# Editing a minibinder against ribose 5-phosphate isomerase B

Target, ribose 5-phosphate isomerase B from Oscillibacter sp.: MVLKIVVGSEHAGAEYRAQLVRDLRDRGMDVTEICENEMLQGYPAVAEAAARLVTAGKAELGILICGTGIGMCMAAGKVPGIRAALCTDSYMGKMARRHNNANMLVFGSRVIGYANMVDILDTFLTETYEGGRHDARLAALREVESRYSKQ

Starting design, a 92-residue minibinder: MTAKEMRKELKEIIKELKKLAKKSNPEDRKDLNRLIKQVEDIVDGSTDETLSFNLPAISVILVVYSLIPLTPKVKKKLSKIIERYKKVFKAR

Structure prediction before any mutation:
Amino acid sequence: MVLKIVVGSEHAGAEYRAQLVRDLRDRGMDVTEICENEMLQGYPAVAEAAARLVTAGKAELGILICGTGIGMCMAAGKVPGIRAALCTDSYMGKMARRHNNANMLVFGSRVIGYANMVDILDTFLTETYEGGRHDARLAALREVESRYSKQ
Amino acid sequence: MTAKEMRKELKEIIKELKKLAKKSNPEDRKDLNRLIKQVEDIVDGSTDETLSFNLPAISVILVVYSLIPLTPKVKKKLSKIIERYKKVFKAR
């Protein structure tokens, strides 16, 4: 099975996105690319489109890149079923998988270098969700989401 | 553009999507029917005052379904419908 990833960015993350898409495709991954355009104006629209591919099961992982990652992370988190992790180092990437079972990673191109971003992603990809006691915590997270969801 | 004009154009877009779905293989038809329902829900849930503010949500849905694995023939026809949407709602 080929890993299916969606990578999205607004203008500040565009160079990182373009390079990452090439690198992941060279590694044999099935990569869907999303950027700002007349249909998707602003980082919230890009984040929502990527998130929807993840929740629909059309991508196993979403990656969002903007200047700091903060806005993209907030926007993705508004989509029910998304567990978005803004990461600045490999420890965060490791735990995003192990403890939080993140299905979206978010990066800031003005915060971290490209090589660091790839290292974080590679760390995340090699790790496995631990399950166990974390299942109850994720269930509690879904309860918070459910109580305040506008869906 | 008035809310009445927007509803008319959106109904035409929906009609074209339904026509495409009917002529599509079962797997693509299932995806297209999900697209149609989501667009219909937004249009039907919008008041005259909110419709224009909800167009970006329709745009996101159209882009998402343009990116899923549909057969090439269906993908081409969906792209044409999306181009019609762009001409009506995204002209500057």

The site on the target comprised a helical face (A45, E48, A49, R52, L53), two strand residues (T32, I34) and loop residues E38, M39, L40, Q41 and K58. The starting binder laid its third helix across this surface, with its second helix beside target R52 and its fourth beside target M39. Both chains had a residue 38, so the target's glutamate is always called target E38 here.

All structures were computed, and each effect reflects how a prediction model scored the interface, with nothing measured. A script chose the edits and applied them to the working design, the best one up to that round.

## Round 1: V64L

V64L scored far below the starting design and was dropped. Binder V64, on helix 3, had rested against target A49, R52 and L53, whereas the variant could not be placed on the target with confidence. Leucine is just as nonpolar but reaches farther, so the space over the target helix may have been too shallow for it.

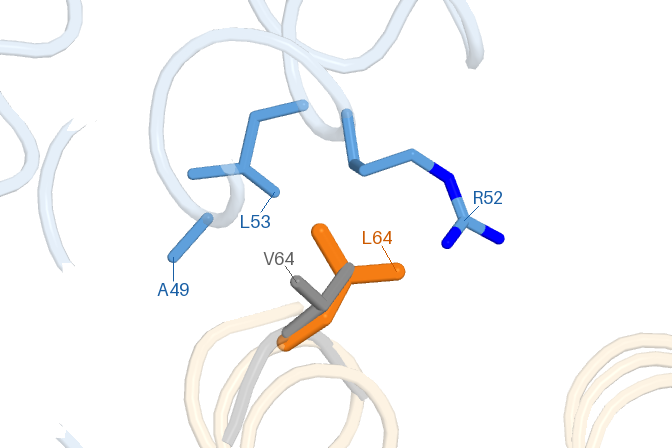
V64L beside target A49, R52 and L53, with the old side chain in gray, the new one in orange and target residues in blue. Each close-up shows one of several predicted models, with close polar atoms joined by dashes; the text follows the consensus of the predictions, so the two can differ.

## Round 2: V60H

V60H was predicted to weaken binding greatly and was not kept. The valine, one turn earlier on helix 3, had nestled among target L40, A45, E48 and A49. Histidine lost A49, and although binder I82 gained contact with target M39, binder L62 and K90 left it. A larger, polar ring probably fitted this mostly nonpolar patch poorly.

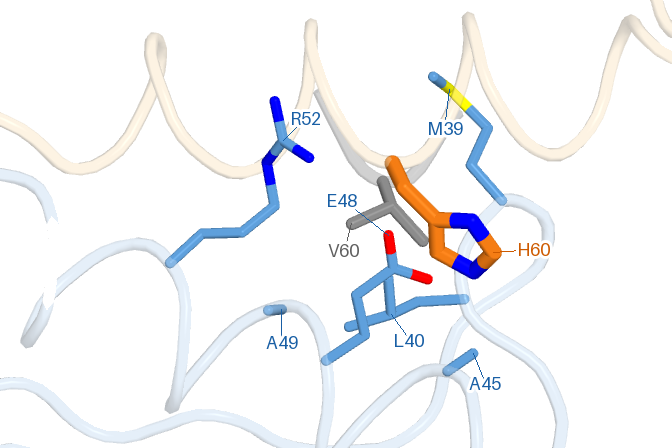
V60H with target L40, A45, E48 and A49.

## Round 3: V60L+I68P+I82V+K86A

V60L+I68P+I82V+K86A scored far below the working design and was discarded. No reliable complex emerged. Besides enlarging position 60, the set replaced loop residue I68, which had touched target K58, and shortened two helix 4 residues: K86, against target E38 and M39, and I82, which only grazed M39. The loss could not be assigned to any one edit.

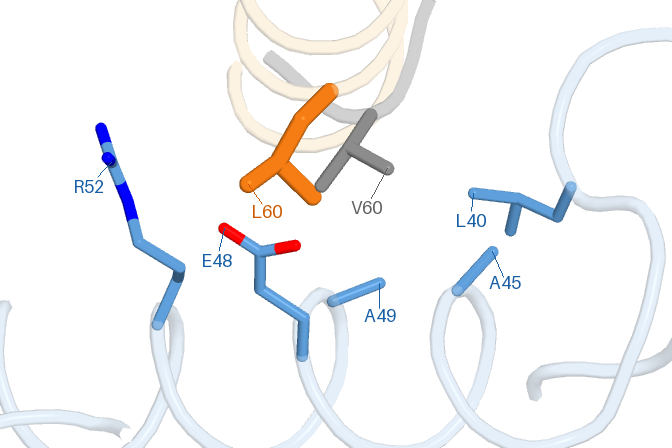
V60L among target L40, A45, E48 and A49.

## Round 4: Q38E

Q38E was predicted to strengthen binding, and the variant became the working design. On binder helix 2, the glutamine's hydrogen bond to target R52 turned into a salt bridge. Glutamate offers nearly the same shape with a negative charge, which likely suited the positive arginine better. The gain came despite binder V64 losing target L53 and binder K90 losing target M39.

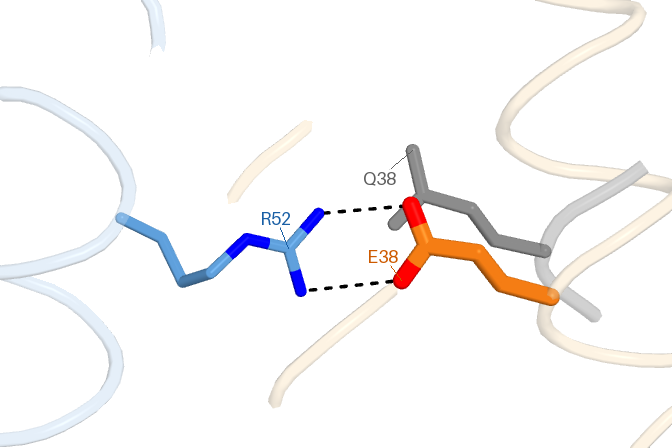
Q38E facing target R52.

## Round 5: E38M+V64P+A91R+R92W

E38M+V64P+A91R+R92W fell far below the working design, which stayed as it was. The variant's position on the target was uncertain. Methionine removed the charge paired with target R52, and proline at 64 could have distorted helix 3 over target A49 and R52. Binder A91 had made no lasting contact and R92 only a faint one with target Q41, making them less obvious suspects, though no edit was isolated.

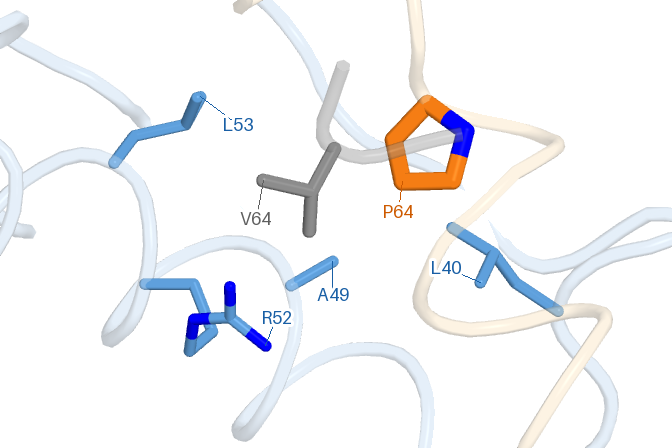
V64P laid onto the earlier design's pose, near target A49, R52 and L53.

## Round 6: F89L

F89L scored above the working design and was carried forward. The phenylalanine on binder helix 4 had made no consistent contact with the target, while leucine settled against target M39. A smaller, more adaptable nonpolar side chain may have fitted around the methionine more easily than the rigid ring.

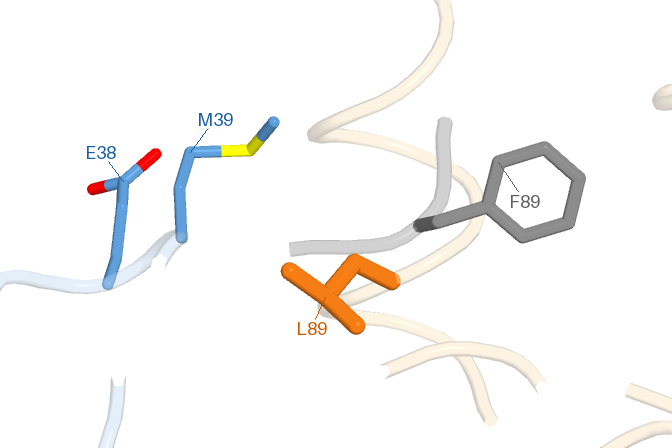
F89L near target E38 and M39.

## Round 7: E40Q

E40Q scored about level with the working design and was not adopted. Neither side chain at this position on binder helix 2 engaged the target steadily. The same amide and acid pair had mattered at binder position 38, but here the charge apparently had no partner across the interface.

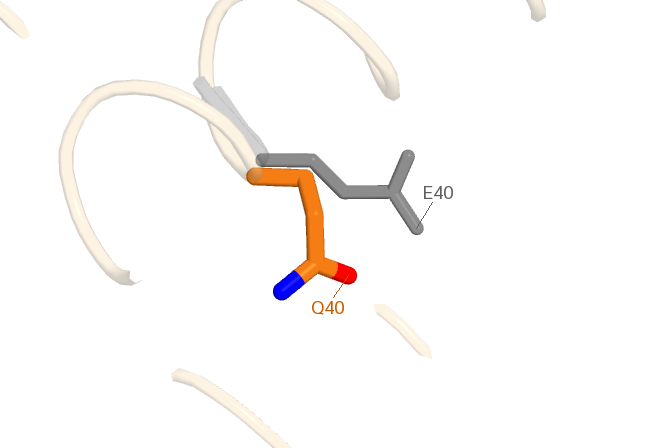
E40Q, with no target residue close enough to be drawn.

## Round 8: L62M

L62M left predicted binding essentially unchanged, so leucine stayed. Both residues leaned from binder helix 3 onto target M39. They are similar in size and both nonpolar, which probably let either do the job.

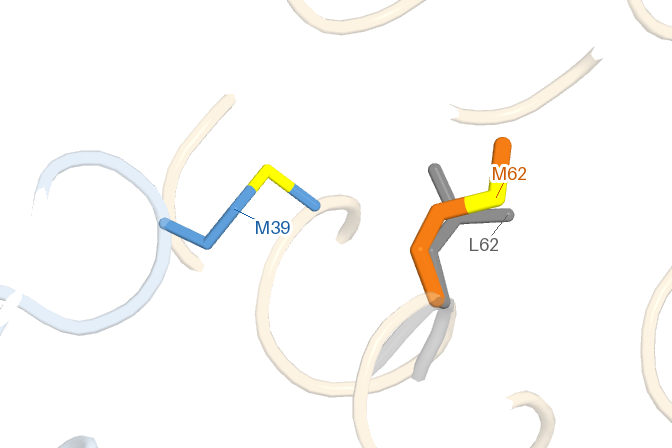
L62M beside target M39.

## Round 9: V60H

V60H, now on the design carrying Q38E+F89L, scored below the working design and was rejected. Histidine retained target L40 and A45 but gave up E48 and A49. A new salt bridge between binder D31 and target K58 did not make up the difference. Contact with A49 vanished in both tests of this edit, suggesting that compact valine fitted the target helix more closely.

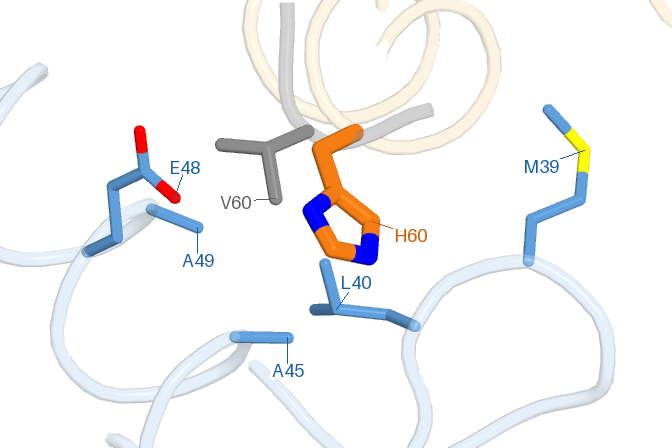
V60H near target L40, A45, E48 and A49.

## Round 10: E27K+S52A+P56M+P69D

E27K+S52A+P56M+P69D was predicted to strengthen binding, and all four edits entered the working design. Binder P56, on helix 3, had made no sustained contact, but methionine spread across target M39, L40, Q41 and A45. In the loop after that helix, P69 had only brushed target K58, and aspartate formed a salt bridge with it. Binder positions 27 and 52 had no regular partner before or after.

Elsewhere, binder S59 gained a hydrogen bond to the backbone of target M39 and binder R92 gained one to target Q41, while binder L67 lost target T32. The added nonpolar coverage and the new charge pair were both plausible sources of the gain, but their shares could not be separated.

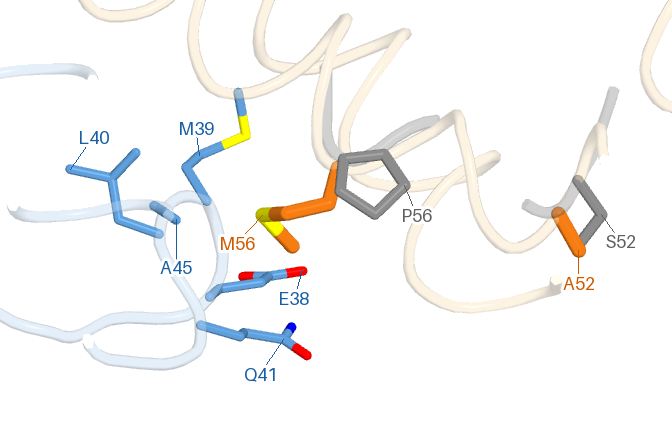
P56M and S52A, shown with target M39, L40, Q41 and A45.

## Round 11: E38Q+L67K+I68A+L89Y

E38Q+L67K+I68A+L89Y scored far below the working design and was set aside. The model found no dependable binding arrangement. The set undid the favorable charge opposite target R52 and put lysine where binder L67 had covered nonpolar target I34 and L53. It also trimmed the lightly engaged I68 and returned a ring to position 89 beside target M39. Several of these changes could have contributed.

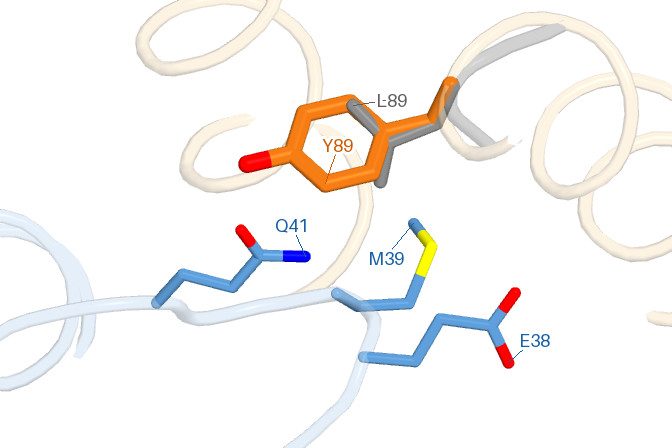
L89Y laid onto the earlier design's pose, near target E38, M39 and Q41.

## Round 12: E38N+S46H+S59A+V60L

With E38N+S46H+S59A+V60L, binding was predicted to weaken sharply, and the edits were dropped. The short, neutral asparagine hardly reached target R52. Alanine at 59 still touched target M39 but lacked the hydroxyl to bond with its backbone. Binder loop position 46 remained unengaged.

Leucine at 60 kept all of valine's partners, yet binder M56 lost target L40 and A45, perhaps displaced by its bulkier neighbor, and binder I82 lost target M39. Binder D31 paired with target K58 and L67 regained target T32, but binder K27 also came near the like charge of K58. With so much shifting, no single cause stood out.

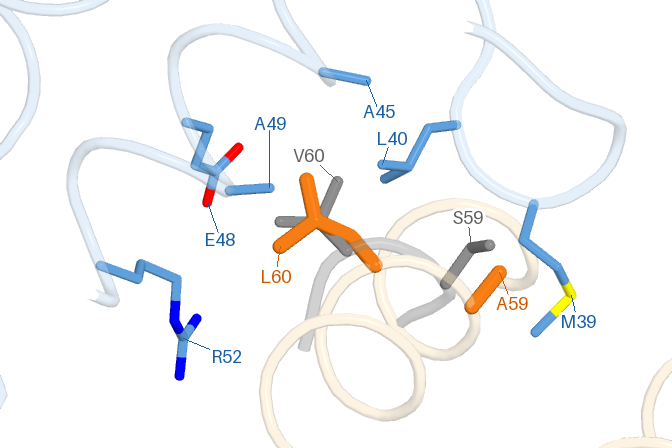
V60L and S59A with target M39, L40, A45, E48 and A49.

## Round 13: I68W

I68W scored on a par with the working design, so isoleucine remained. This binder loop residue had only skimmed target L53 and K58. Tryptophan lay against both and against target A56, and binder L67 recovered target T32. The loop evidently had room for bulk, but the contacts did not explain why the extra coverage brought no gain.

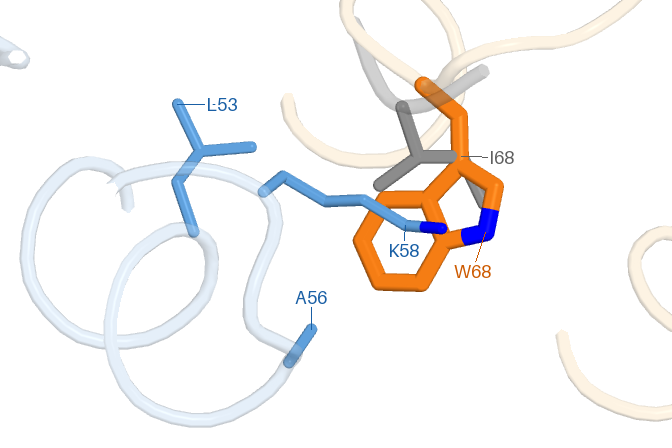
I68W beside target L53, A56 and K58.

## Round 14: K86R

K86R made no appreciable difference to predicted binding and was not retained. The lysine on binder helix 4 had lain against target E38 and M39. Arginine kept M39 and formed a salt bridge with target E38, while binder L62 slipped off M39. Since lysine was already positive, the new pairing may have added little.

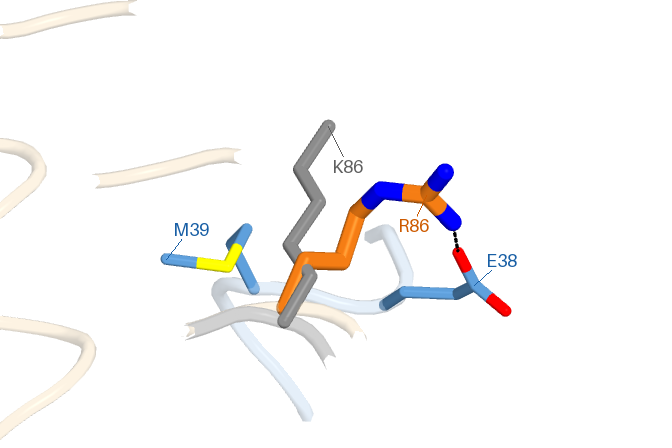
K86R next to target E38 and M39.

## Round 15: E38W

E38W on the binder was predicted to weaken binding, and glutamate was kept. Tryptophan lay against target R52 in place of the salt bridge. Aromatic rings can interact well with arginine, but together with round 4, this single edit suggested that negative charge was worth more here than contact area.

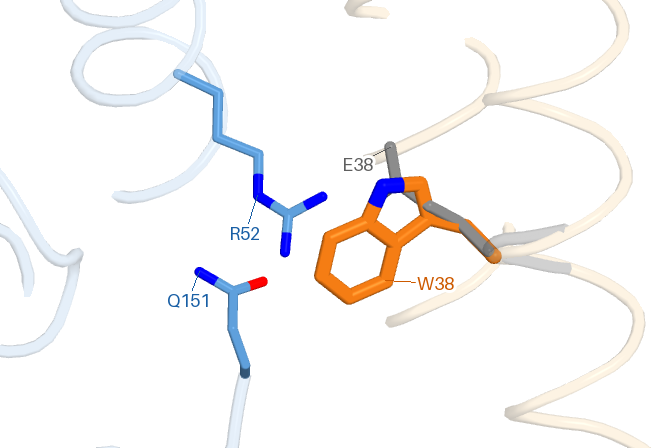
E38W with target R52 and Q151.

## Round 16: E38H+S59Q+Y85I+R92Q

E38H+S59Q+Y85I+R92Q scored far below the working design and went no further. Its placement was too uncertain to yield contacts. All four original residues had been engaged: binder E38 with target R52, S59 and Y85 with target M39, and R92 with target Q41. Losing the salt bridge probably hurt, though the other edits may have mattered as much.

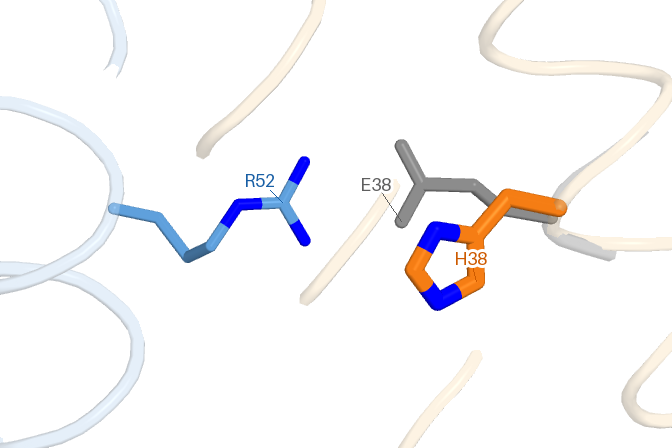
E38H laid onto the earlier design's pose, opposite target R52.

## Round 17: L62F

Predicted binding held steady with L62F, and the working design kept its leucine. Phenylalanine made only glancing contact with target M39, and binder S59 lost its hydrogen bond to that residue's backbone. Taken with L62M, this suggested that position 62 tolerated varied nonpolar shapes, and that the S59 bond was not indispensable.

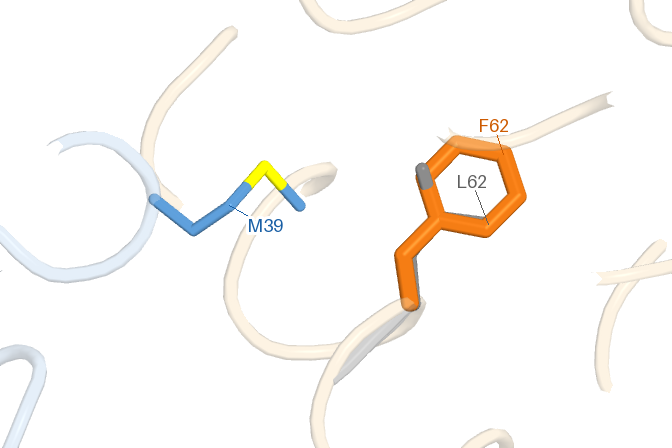
L62F near target M39.

## Round 18: I61V+D69E+I82Y+L89Y

I61V+D69E+I82Y+L89Y scored far below the working design and was not carried forward. Binder position 61 stayed only marginally in touch with target R52. At 69, the longer glutamate lost the salt bridge to target K58 despite keeping the charge.

Both tyrosines touched target M39, but binder L62 and V63 came away from it, and binder V60 left target L40. Two large rings on helix 4 may have pushed helix 3 off the target loop, although neither was tested alone. Binder K90 gained a salt bridge to target E38 and L67 regained target T32, without offsetting the loss.

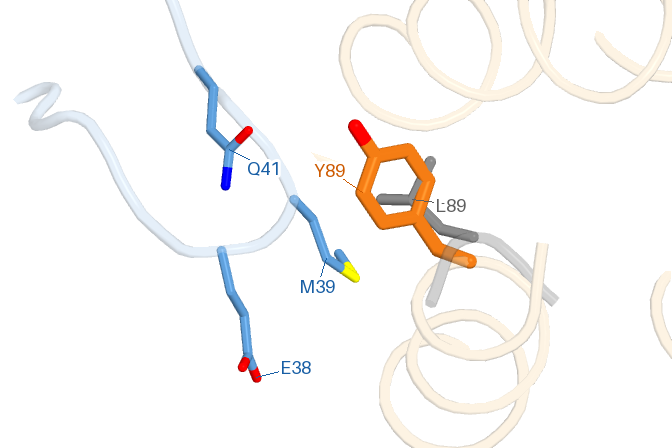
L89Y beside target E38, M39 and Q41.

## The final design

The best design overall came from round 10 and carried E27K+Q38E+S52A+P56M+P69D+F89L. It scored far above the starting design, with a confidently predicted interface.

Final sequence: MTAKEMRKELKEIIKELKKLAKKSNPKDRKDLNRLIKEVEDIVDGSTDETLAFNLMAISVILVVYSLIDLTPKVKKKLSKIIERYKKVLKAR

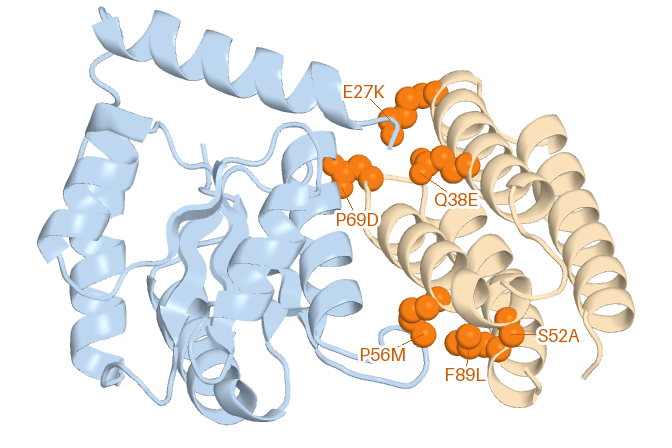
The whole final complex, with the target in pale blue, the binder in pale orange and side chains that differ from the start as orange spheres.

## What this target wants from a binder

The predictions favored a nonpolar center on binder helix 3, with compact valines at 60 and 64 against the target helix around A45 and A49. Histidine at 60 and leucine at 64 each scored lower alone. Binder V63 covered target M39 and L40, and L67 covered target I34 and L53. Target M39 was enclosed further by binder M56, S59, L62, I82, Y85, K86 and L89, with leucine preferred over phenylalanine at 89.

Around that center, the predictions favored acids opposite the target's positive residues. Glutamate at binder 38, paired with target R52, had the clearest support. Aspartate at 69, paired with target K58, was supported only as part of a combined change, as was M56. Binder positions 40, 62, 68 and 86 accepted the single edits tried without benefit, even when contacts were added.

On these predictions, a designer should avoid enlarging positions 60 and 64 or removing the acid at 38. Proline within the contact helix, charge at 67 and tyrosines crowded around target M39 also merit caution, though they appeared only in combinations.